The target is the heat-shock protein Hsp90 from Dialister invisus, possibly a single domain of it: MNEAIVEKVKALIAAPSCYAGLKKIAEEYIAALGSDREKEAGRKLVAELEADVLSIDDVLAFFESDAGEKTFGVKQAAAYAAHAREVKAKGGKWCDCPACAPGREILDRKEELC

The starting binder is a nanobody of 122 residues: EVQLVESGGRLVRTGGSLRLSCAASGRTSRLQAIGWFRQAPGKEREVVAAIFRFLGATWHADFVKGRFTISRDNAKNTVYLQMNSLKPEDTAVYYCAAAWRPSLKVEDYDYWGQGTQVTVSS

This is the structural model for those sequences.
């Protein structure tokens, strides 16, 4: 029905950084298109995205923490923190990774899924 | 303002499996981490696994890697710990905890459940 949103959901699913739980919910949304379950699947997707898509400040805090270092390794956490600082310096407010960018775009249009 | 209620702890045999649940309620939307901790008799409370708001990233302590898996269901405000290949040394009270900032340190967790007992018999 909404081809632009569906395109972003498919991009989200294909992103290497897409968390498995988010991917599953996004896939369930695609499977529910055109059915009477579409609106509920859309609400579930919006709720999951609101939990998973973070502000650039939250991303920076994560990669500067021991959690970020232990989860991704010291070198990689430092690289992701540096990228987050660059995004913030350019006026970006949100995480721009391959999953977060389409996720943010879906959230900006969340009423279209309900 | 945040309440955590653990469930699922029980007696199981060595090699068995168990899933713990942590139901979160209250003002949960800005929590940055939910973790599972355990405390065996006479020992300090230690982090077992954590799940972070950042993309659902997870961390597992080395002593449980390959055996335990943390997961979450945001629609139910519930975090799970799937425990497989259980050993007697896994016997402990397991606590769910939540933090306003990403961390693996016990002292950084702001809210704690009352704990659920897991006992692994020989």

The site is mostly helical. Target residues L54, V59, F62, F63 and F72 form a hydrophobic patch, bordered by acidic E48, D52, D58 and D66 and basic K70. The nanobody lays CDR2 over the patch, CDR3 along target residues 62 to 70, and its framework against target E48 and D52.

Numbering runs sequentially along each chain and follows no antibody scheme. Each design is compared with the parent, the best design so far. All structures and effects on binding here are inferred by computation, not observed.

Q: What does R53K+L55H, in CDR2, do to the starting nanobody?

A: Predicted affinity increases, and this design becomes the parent. K53 keeps the salt bridge to target D58, though it gives up arginine's hydrogen bonds to the backbone of target E50 and A51. Where L55 rested on target C100, H55 lies against target L54 and hydrogen-bonds to the backbone of target S17. Binder Q32 and N74 also gain hydrogen bonds, to target D58 and D52 respectively. These polar links may explain the gain, but neither mutation can be credited alone.

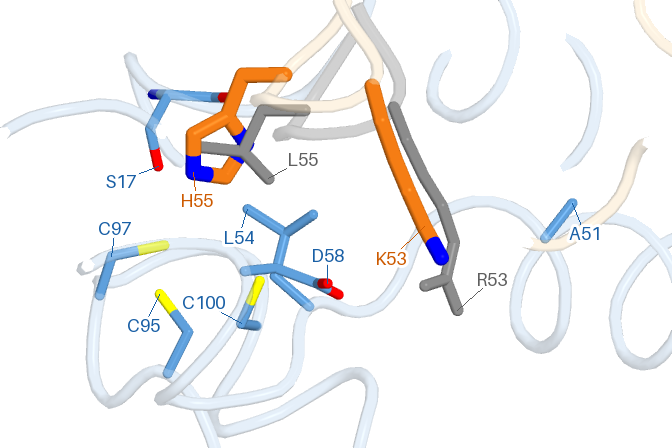
R53K+L55H is shown near target S17, L54 and D58, with old side chains gray, new ones orange and target residues blue. In every panel, a dashed line is a polar contact in that particular model; the text follows the consensus of the predictions, so the two can differ.

Q: How does Q32Y+K53R+H55F fare?

A: Predicted affinity decreases sharply. Y32, in CDR1, reaches target D58 and F62, and R53 retains the salt bridge. F55 touches target D52, L54 and C100, but its ring has no polar atoms, and the bond to target S17 disappears. So does the bond from binder N74 to target D52. The added packing may be a poor trade for these bonds.

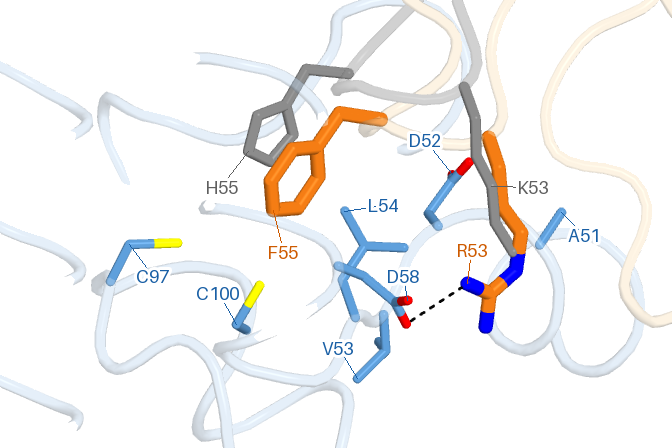
K53R+H55F is shown with target D52, L54, D58 and C100.

Q: What about T58I+P102G?

A: This pair is expected to reduce affinity greatly. Binder residue 58 only grazes target T71 in either form. In CDR3, G102 gains a backbone hydrogen bond to target S65 but loses proline's packing against target A61 and F62. Glycine also makes loops more flexible, so it is the likelier cause.

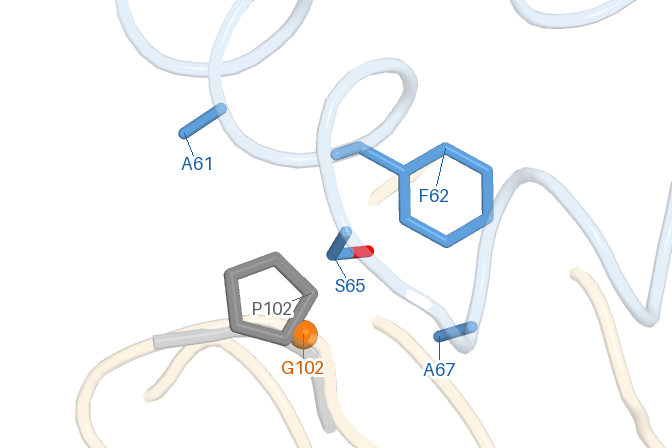
P102G appears beside target A61, F62 and S65.

Q: What follows from Q32S+F54L?

A: Predicted affinity decreases. The shorter S32 loses the hydrogen bond to target D58. Leucine meets the same hydrophobic patch as phenylalanine, though perhaps it fills the space less well. Either mutation could be responsible.

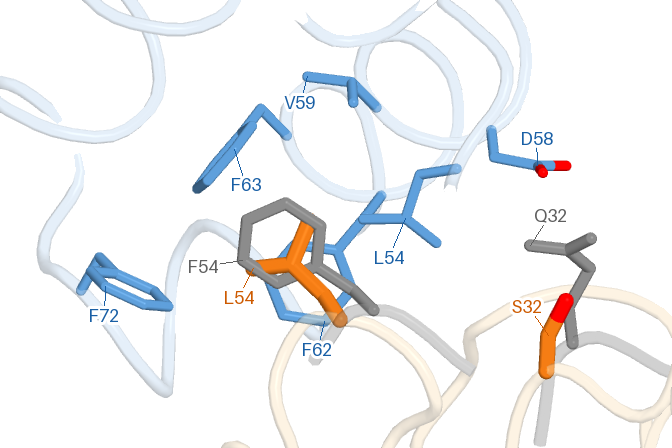
Q32S+F54L is drawn with target D58, V59, F62, F63 and F72.

Q: Does S103Y, in CDR3, make a difference?

A: It is expected to reduce affinity. Serine hardly engages the target, and tyrosine merely brushes target D66. Binder P102 gains contact with target S65, but binder L104 loses its backbone hydrogen bond to target D66, and binder K105 its packing there. The bulky ring may shift the loop.

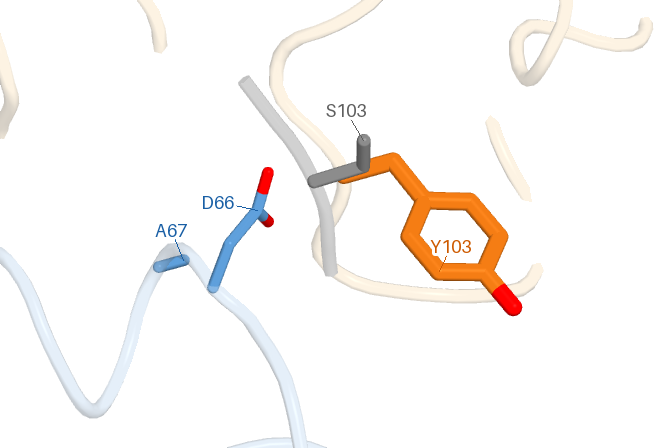
S103Y is shown next to target D66 and A67.

Q: And K105H, further along that loop?

A: Predicted affinity is essentially unchanged, and the parent stays. Lysine's packing against target D66 gives way to a hydrogen bond from histidine, while binder L104 loses its backbone bond to the same aspartate. The changes plausibly cancel.

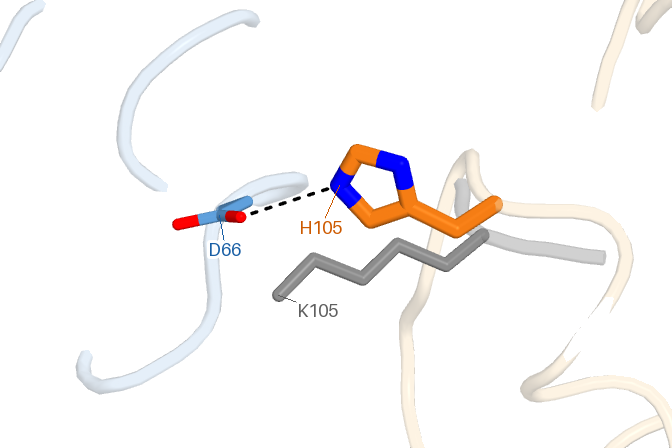
K105H is shown with target D66.

Q: What happens with F52D, in CDR2?

A: Predicted affinity decreases. Binder F52 lies against target F62 and A67, and aspartate keeps only the first contact. A small charged group probably suits this nonpolar surface poorly, especially in an already acidic site. New packing by binder A57 and L104 does not make up the loss.

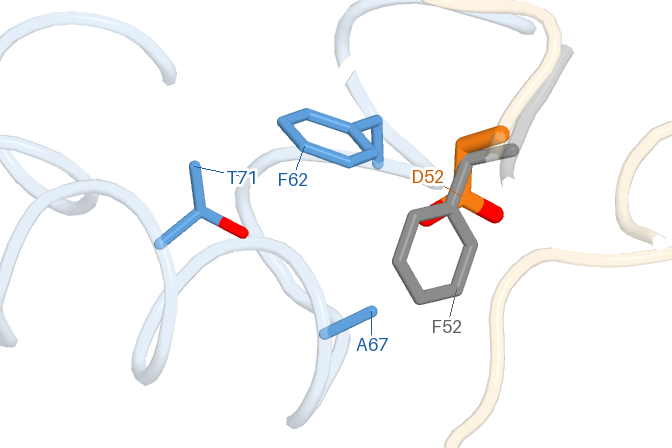
F52D appears with target F62, A67 and T71.

Q: How does K53W+H55F compare with the parent?

A: A large decrease in affinity is predicted. The nanobody cannot be placed reliably, so there are no new contacts to interpret. Chemically, tryptophan cannot replace the salt bridge to target D58, nor phenylalanine the hydrogen bond to target S17.

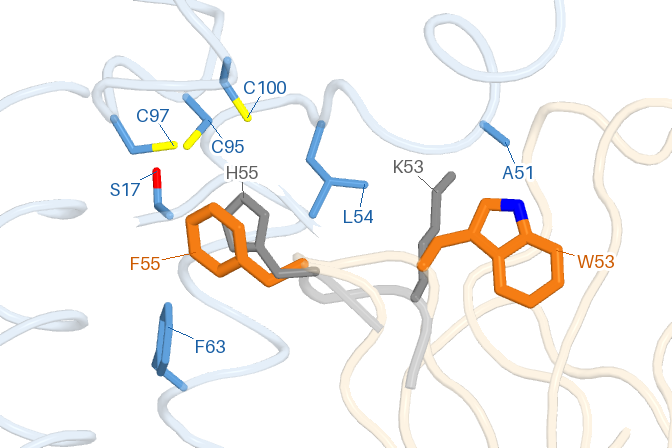
K53W+H55F is drawn with target S17, A51, L54 and C100.

Q: What does F54V do on its own?

A: It is expected to reduce affinity. Valine touches target D58, F62 and F63 but no longer reaches target L54, V59 or F72. The hydrogen bonds from binder H55 to target S17 and from binder L104 to target D66 also go. Valine seems too short to span the patch.

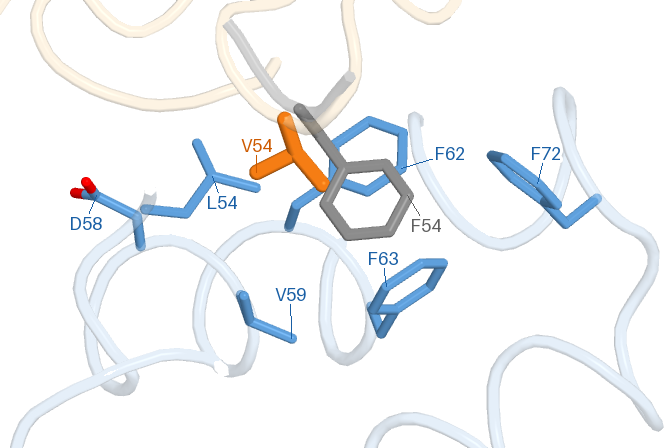
F54V is shown among target L54, D58, V59, F62, F63 and F72.

Q: And F54Y?

A: Predicted affinity increases, and Y54 is carried forward in the new parent. Tyrosine contacts target L54, V59, F62, F63 and F72 just as phenylalanine does, so the contacts do not explain the gain. The aromatic ring is preserved, and no hydrogen bond to the target is evident for the added hydroxyl.

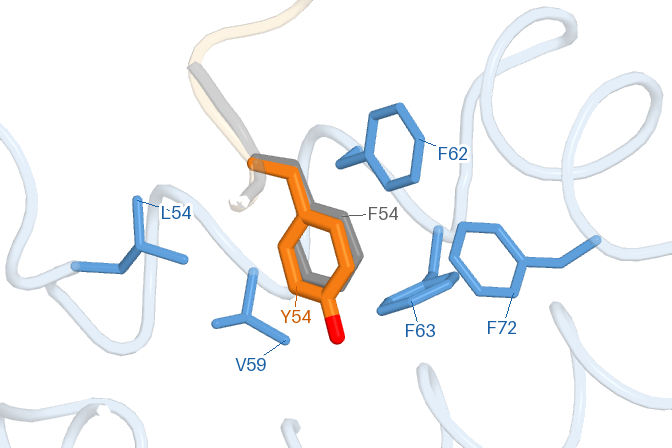
F54Y is shown among target L54, V59, F62, F63 and F72.

Q: Where does H55Y+S103A lead?

A: It leads to a steep decrease in predicted affinity. Y55 settles on target A99 and C100, abandoning histidine's contacts with target S17 and L54, and binder Q32 loses its bond to target D58. Binder residue 103 remains marginal to the interface. The likelier problem is that tyrosine cannot fit where histidine does.

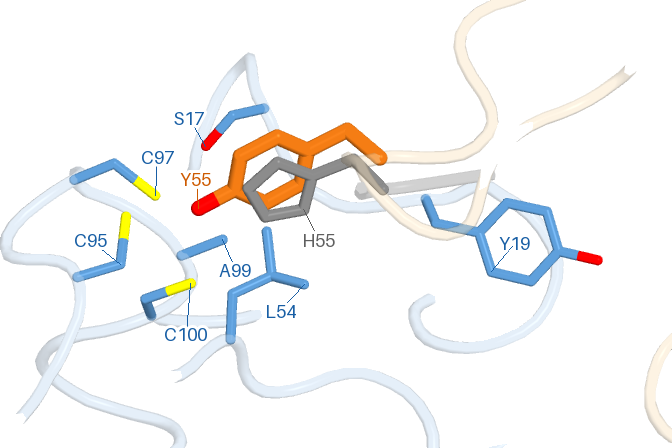
H55Y appears with target S17, L54, A99 and C100.

Q: What is the effect of I34V+A57Q+K105H?

A: The combination is expected to enhance affinity, and all three mutations enter the parent. Binder A57 only skims the target, whereas the longer Q57 lies against target F62 and F72. Binder residue 34 makes no lasting contact in either form, and H105 just brushes target D66, which loses its bond to binder L104. Binder W59 moves from target K70 to T71, and binder N74 adds contact with target A51. A57Q is a plausible source of the gain, since K105H was neutral earlier, but it is not tested alone.

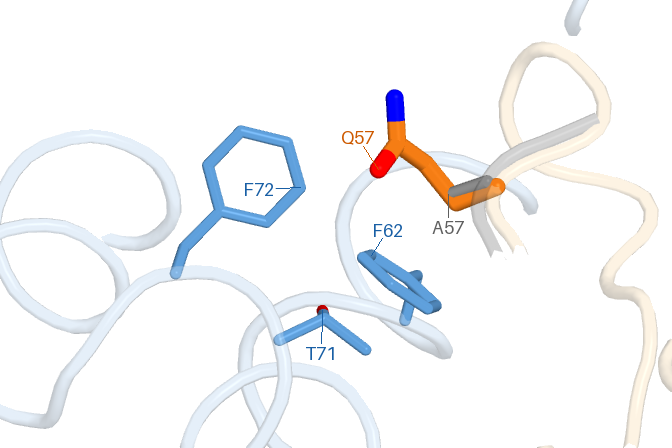
A57Q is drawn beside target F62, T71 and F72.

Q: How does this parent respond to H55Q+Q57I?

A: Its predicted affinity decreases markedly. Q55 still touches target S17 but loses the hydrogen bond to its backbone, along with the contact with target L54. I57 keeps target F62 and F72 and adds T71, which binder W59 releases. The losses point toward position 55, without clearing the isoleucine.

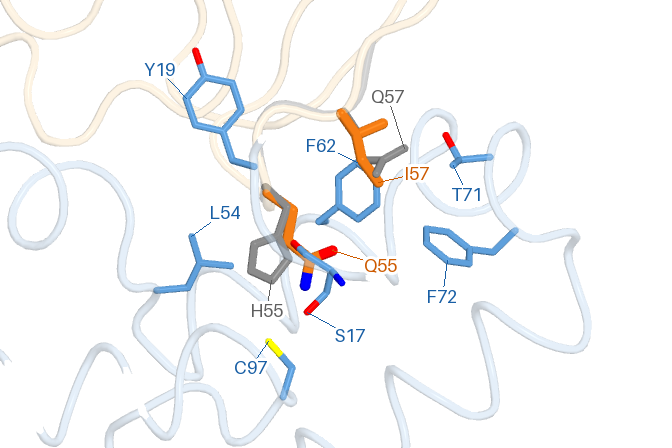
H55Q+Q57I is shown with target S17, L54, F62, T71 and F72.

Q: What comes of L104D, in CDR3?

A: Predicted affinity holds about level, so the parent keeps leucine. Packing against target K70 is replaced by a salt bridge to it. The attraction may only just repay the cost of stripping water from the charged groups and losing the nonpolar contact.

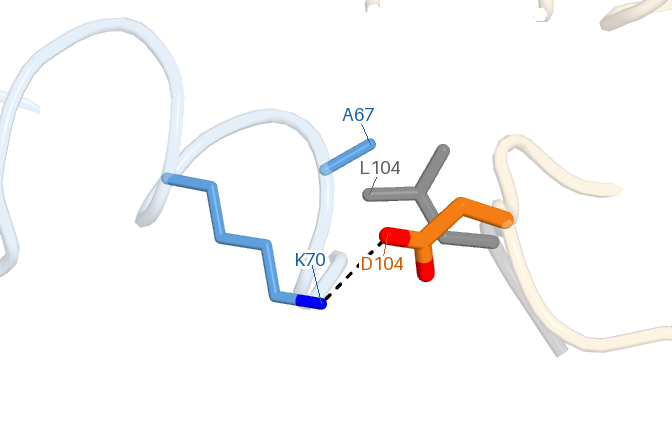
L104D appears next to target A67 and K70.

Q: What about Y54F+T58R+P102L?

A: These mutations are expected to reduce affinity severely, and no dependable binding geometry emerges. Y54F undoes an earlier gain, T58R puts a long charged chain where threonine grazed target T71, and P102L removes the proline that rested on target A61, F62 and S65. Their shares of the loss cannot be separated.

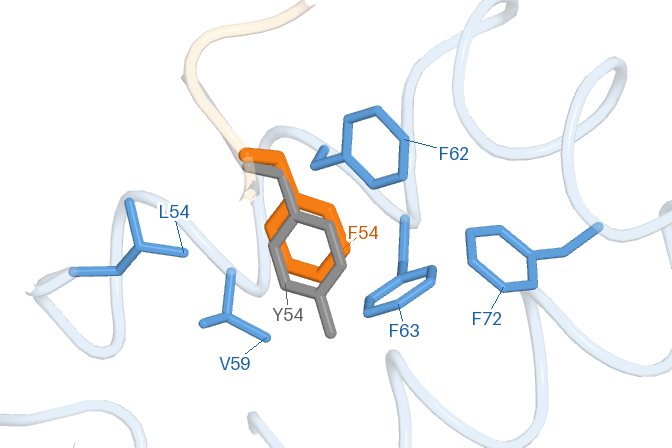
Y54F is drawn with target L54, V59, F62, F63 and F72.

Q: Does Q57M change anything?

A: Affinity is predicted to stay about the same, and Q57 remains. Methionine keeps the contact with target F72 but loses that with target F62. This suggests that glutamine's amide is dispensable and that another long side chain can serve.

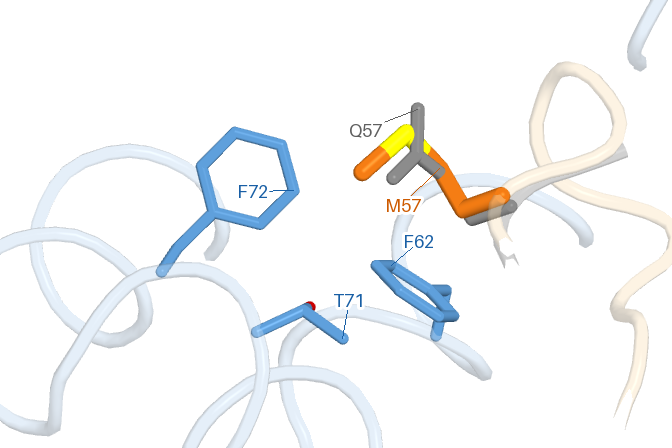
Q57M is shown near target F62, T71 and F72.

Q: How does Y54L+P102W turn out?

A: Predicted affinity decreases greatly, and the modelled complex is too uncertain to read. Leucine removes the aromatic ring from the hydrophobic patch, while tryptophan may be too bulky for proline's place against target A61, F62 and S65.

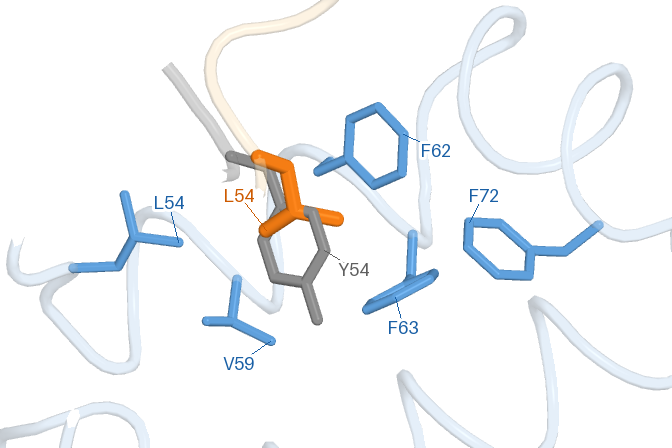
Y54L appears among target L54, V59, F62, F63 and F72.

Q: What does Y54H+H55Q bring?

A: It is expected to reduce affinity substantially. The smaller, more polar H54 retains most of the patch but loses target F72. Q55 makes only glancing contacts and lacks the bond to target S17. Two neighbouring anchors thus appear to weaken together.

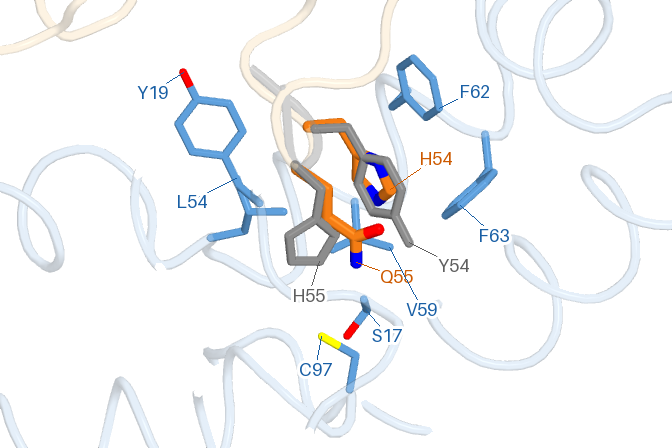
Y54H+H55Q is drawn with target S17, Y19, L54, V59, F62 and F63.

Q: And F52L+Y54I?

A: Predicted affinity decreases sharply, with no trustworthy placement of the nanobody. In the parent, F52 covers target F62 and A67 while Y54 spans the patch. Both replacements are hydrophobic, which suggests that the size and flat shape of at least one ring matter too.

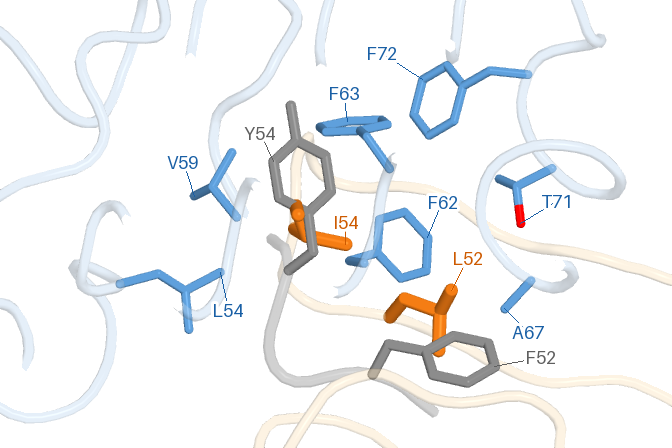
F52L+Y54I is shown with target L54, F62, F63, A67 and F72.

The best design overall carries I34V+R53K+F54Y+L55H+A57Q+K105H, and its predicted affinity is far higher than that of the starting nanobody.

Its sequence is: EVQLVESGGRLVRTGGSLRLSCAASGRTSRLQAVGWFRQAPGKEREVVAAIFKYHGQTWHADFVKGRFTISRDNAKNTVYLQMNSLKPEDTAVYYCAAAWRPSLHVEDYDYWGQGTQVTVSS

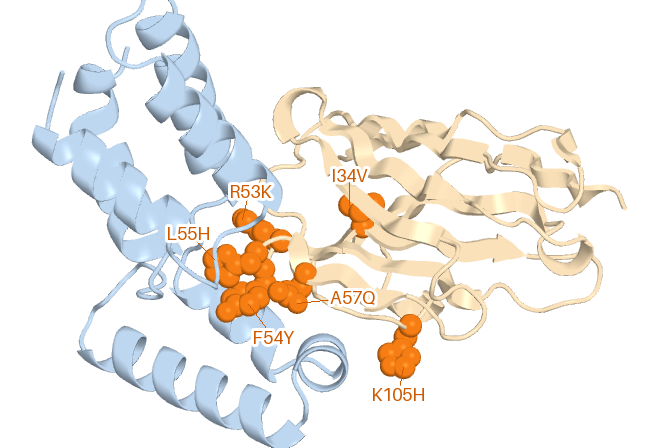
The whole final complex is shown with the target pale blue, the binder pale orange and the side chains that differ from the start as orange spheres.

The predictions favor a binder that covers this target's hydrophobic patch with aromatic CDR2 residues. Binder position 54 does best with tyrosine, followed by phenylalanine, and position 52 with phenylalanine. A long side chain at 57, glutamine or methionine, extends the cover along target F72.

Around the patch, they favor polar partners: binder H55 for the backbone of target S17, and binder K53 and Q32 for target D58. Framework R72 and N74, never varied, engage target Y19, E48 and D52. In CDR3, proline is preferred at 102, against target A61, F62 and S65. The evidence for binder positions 32, 53, 55 and 102 comes only from combined mutations. There is more freedom at 104, which accepts leucine or aspartate, and at 105, which accepts lysine or histidine.

The predictions argue against smaller or aliphatic side chains at binder 52 and 54, tyrosine at 103, and combinations that replace H55 or P102. A new hydrogen bond or salt bridge is worth weighing against the contact it displaces, because at this site such exchanges can leave predicted affinity no higher.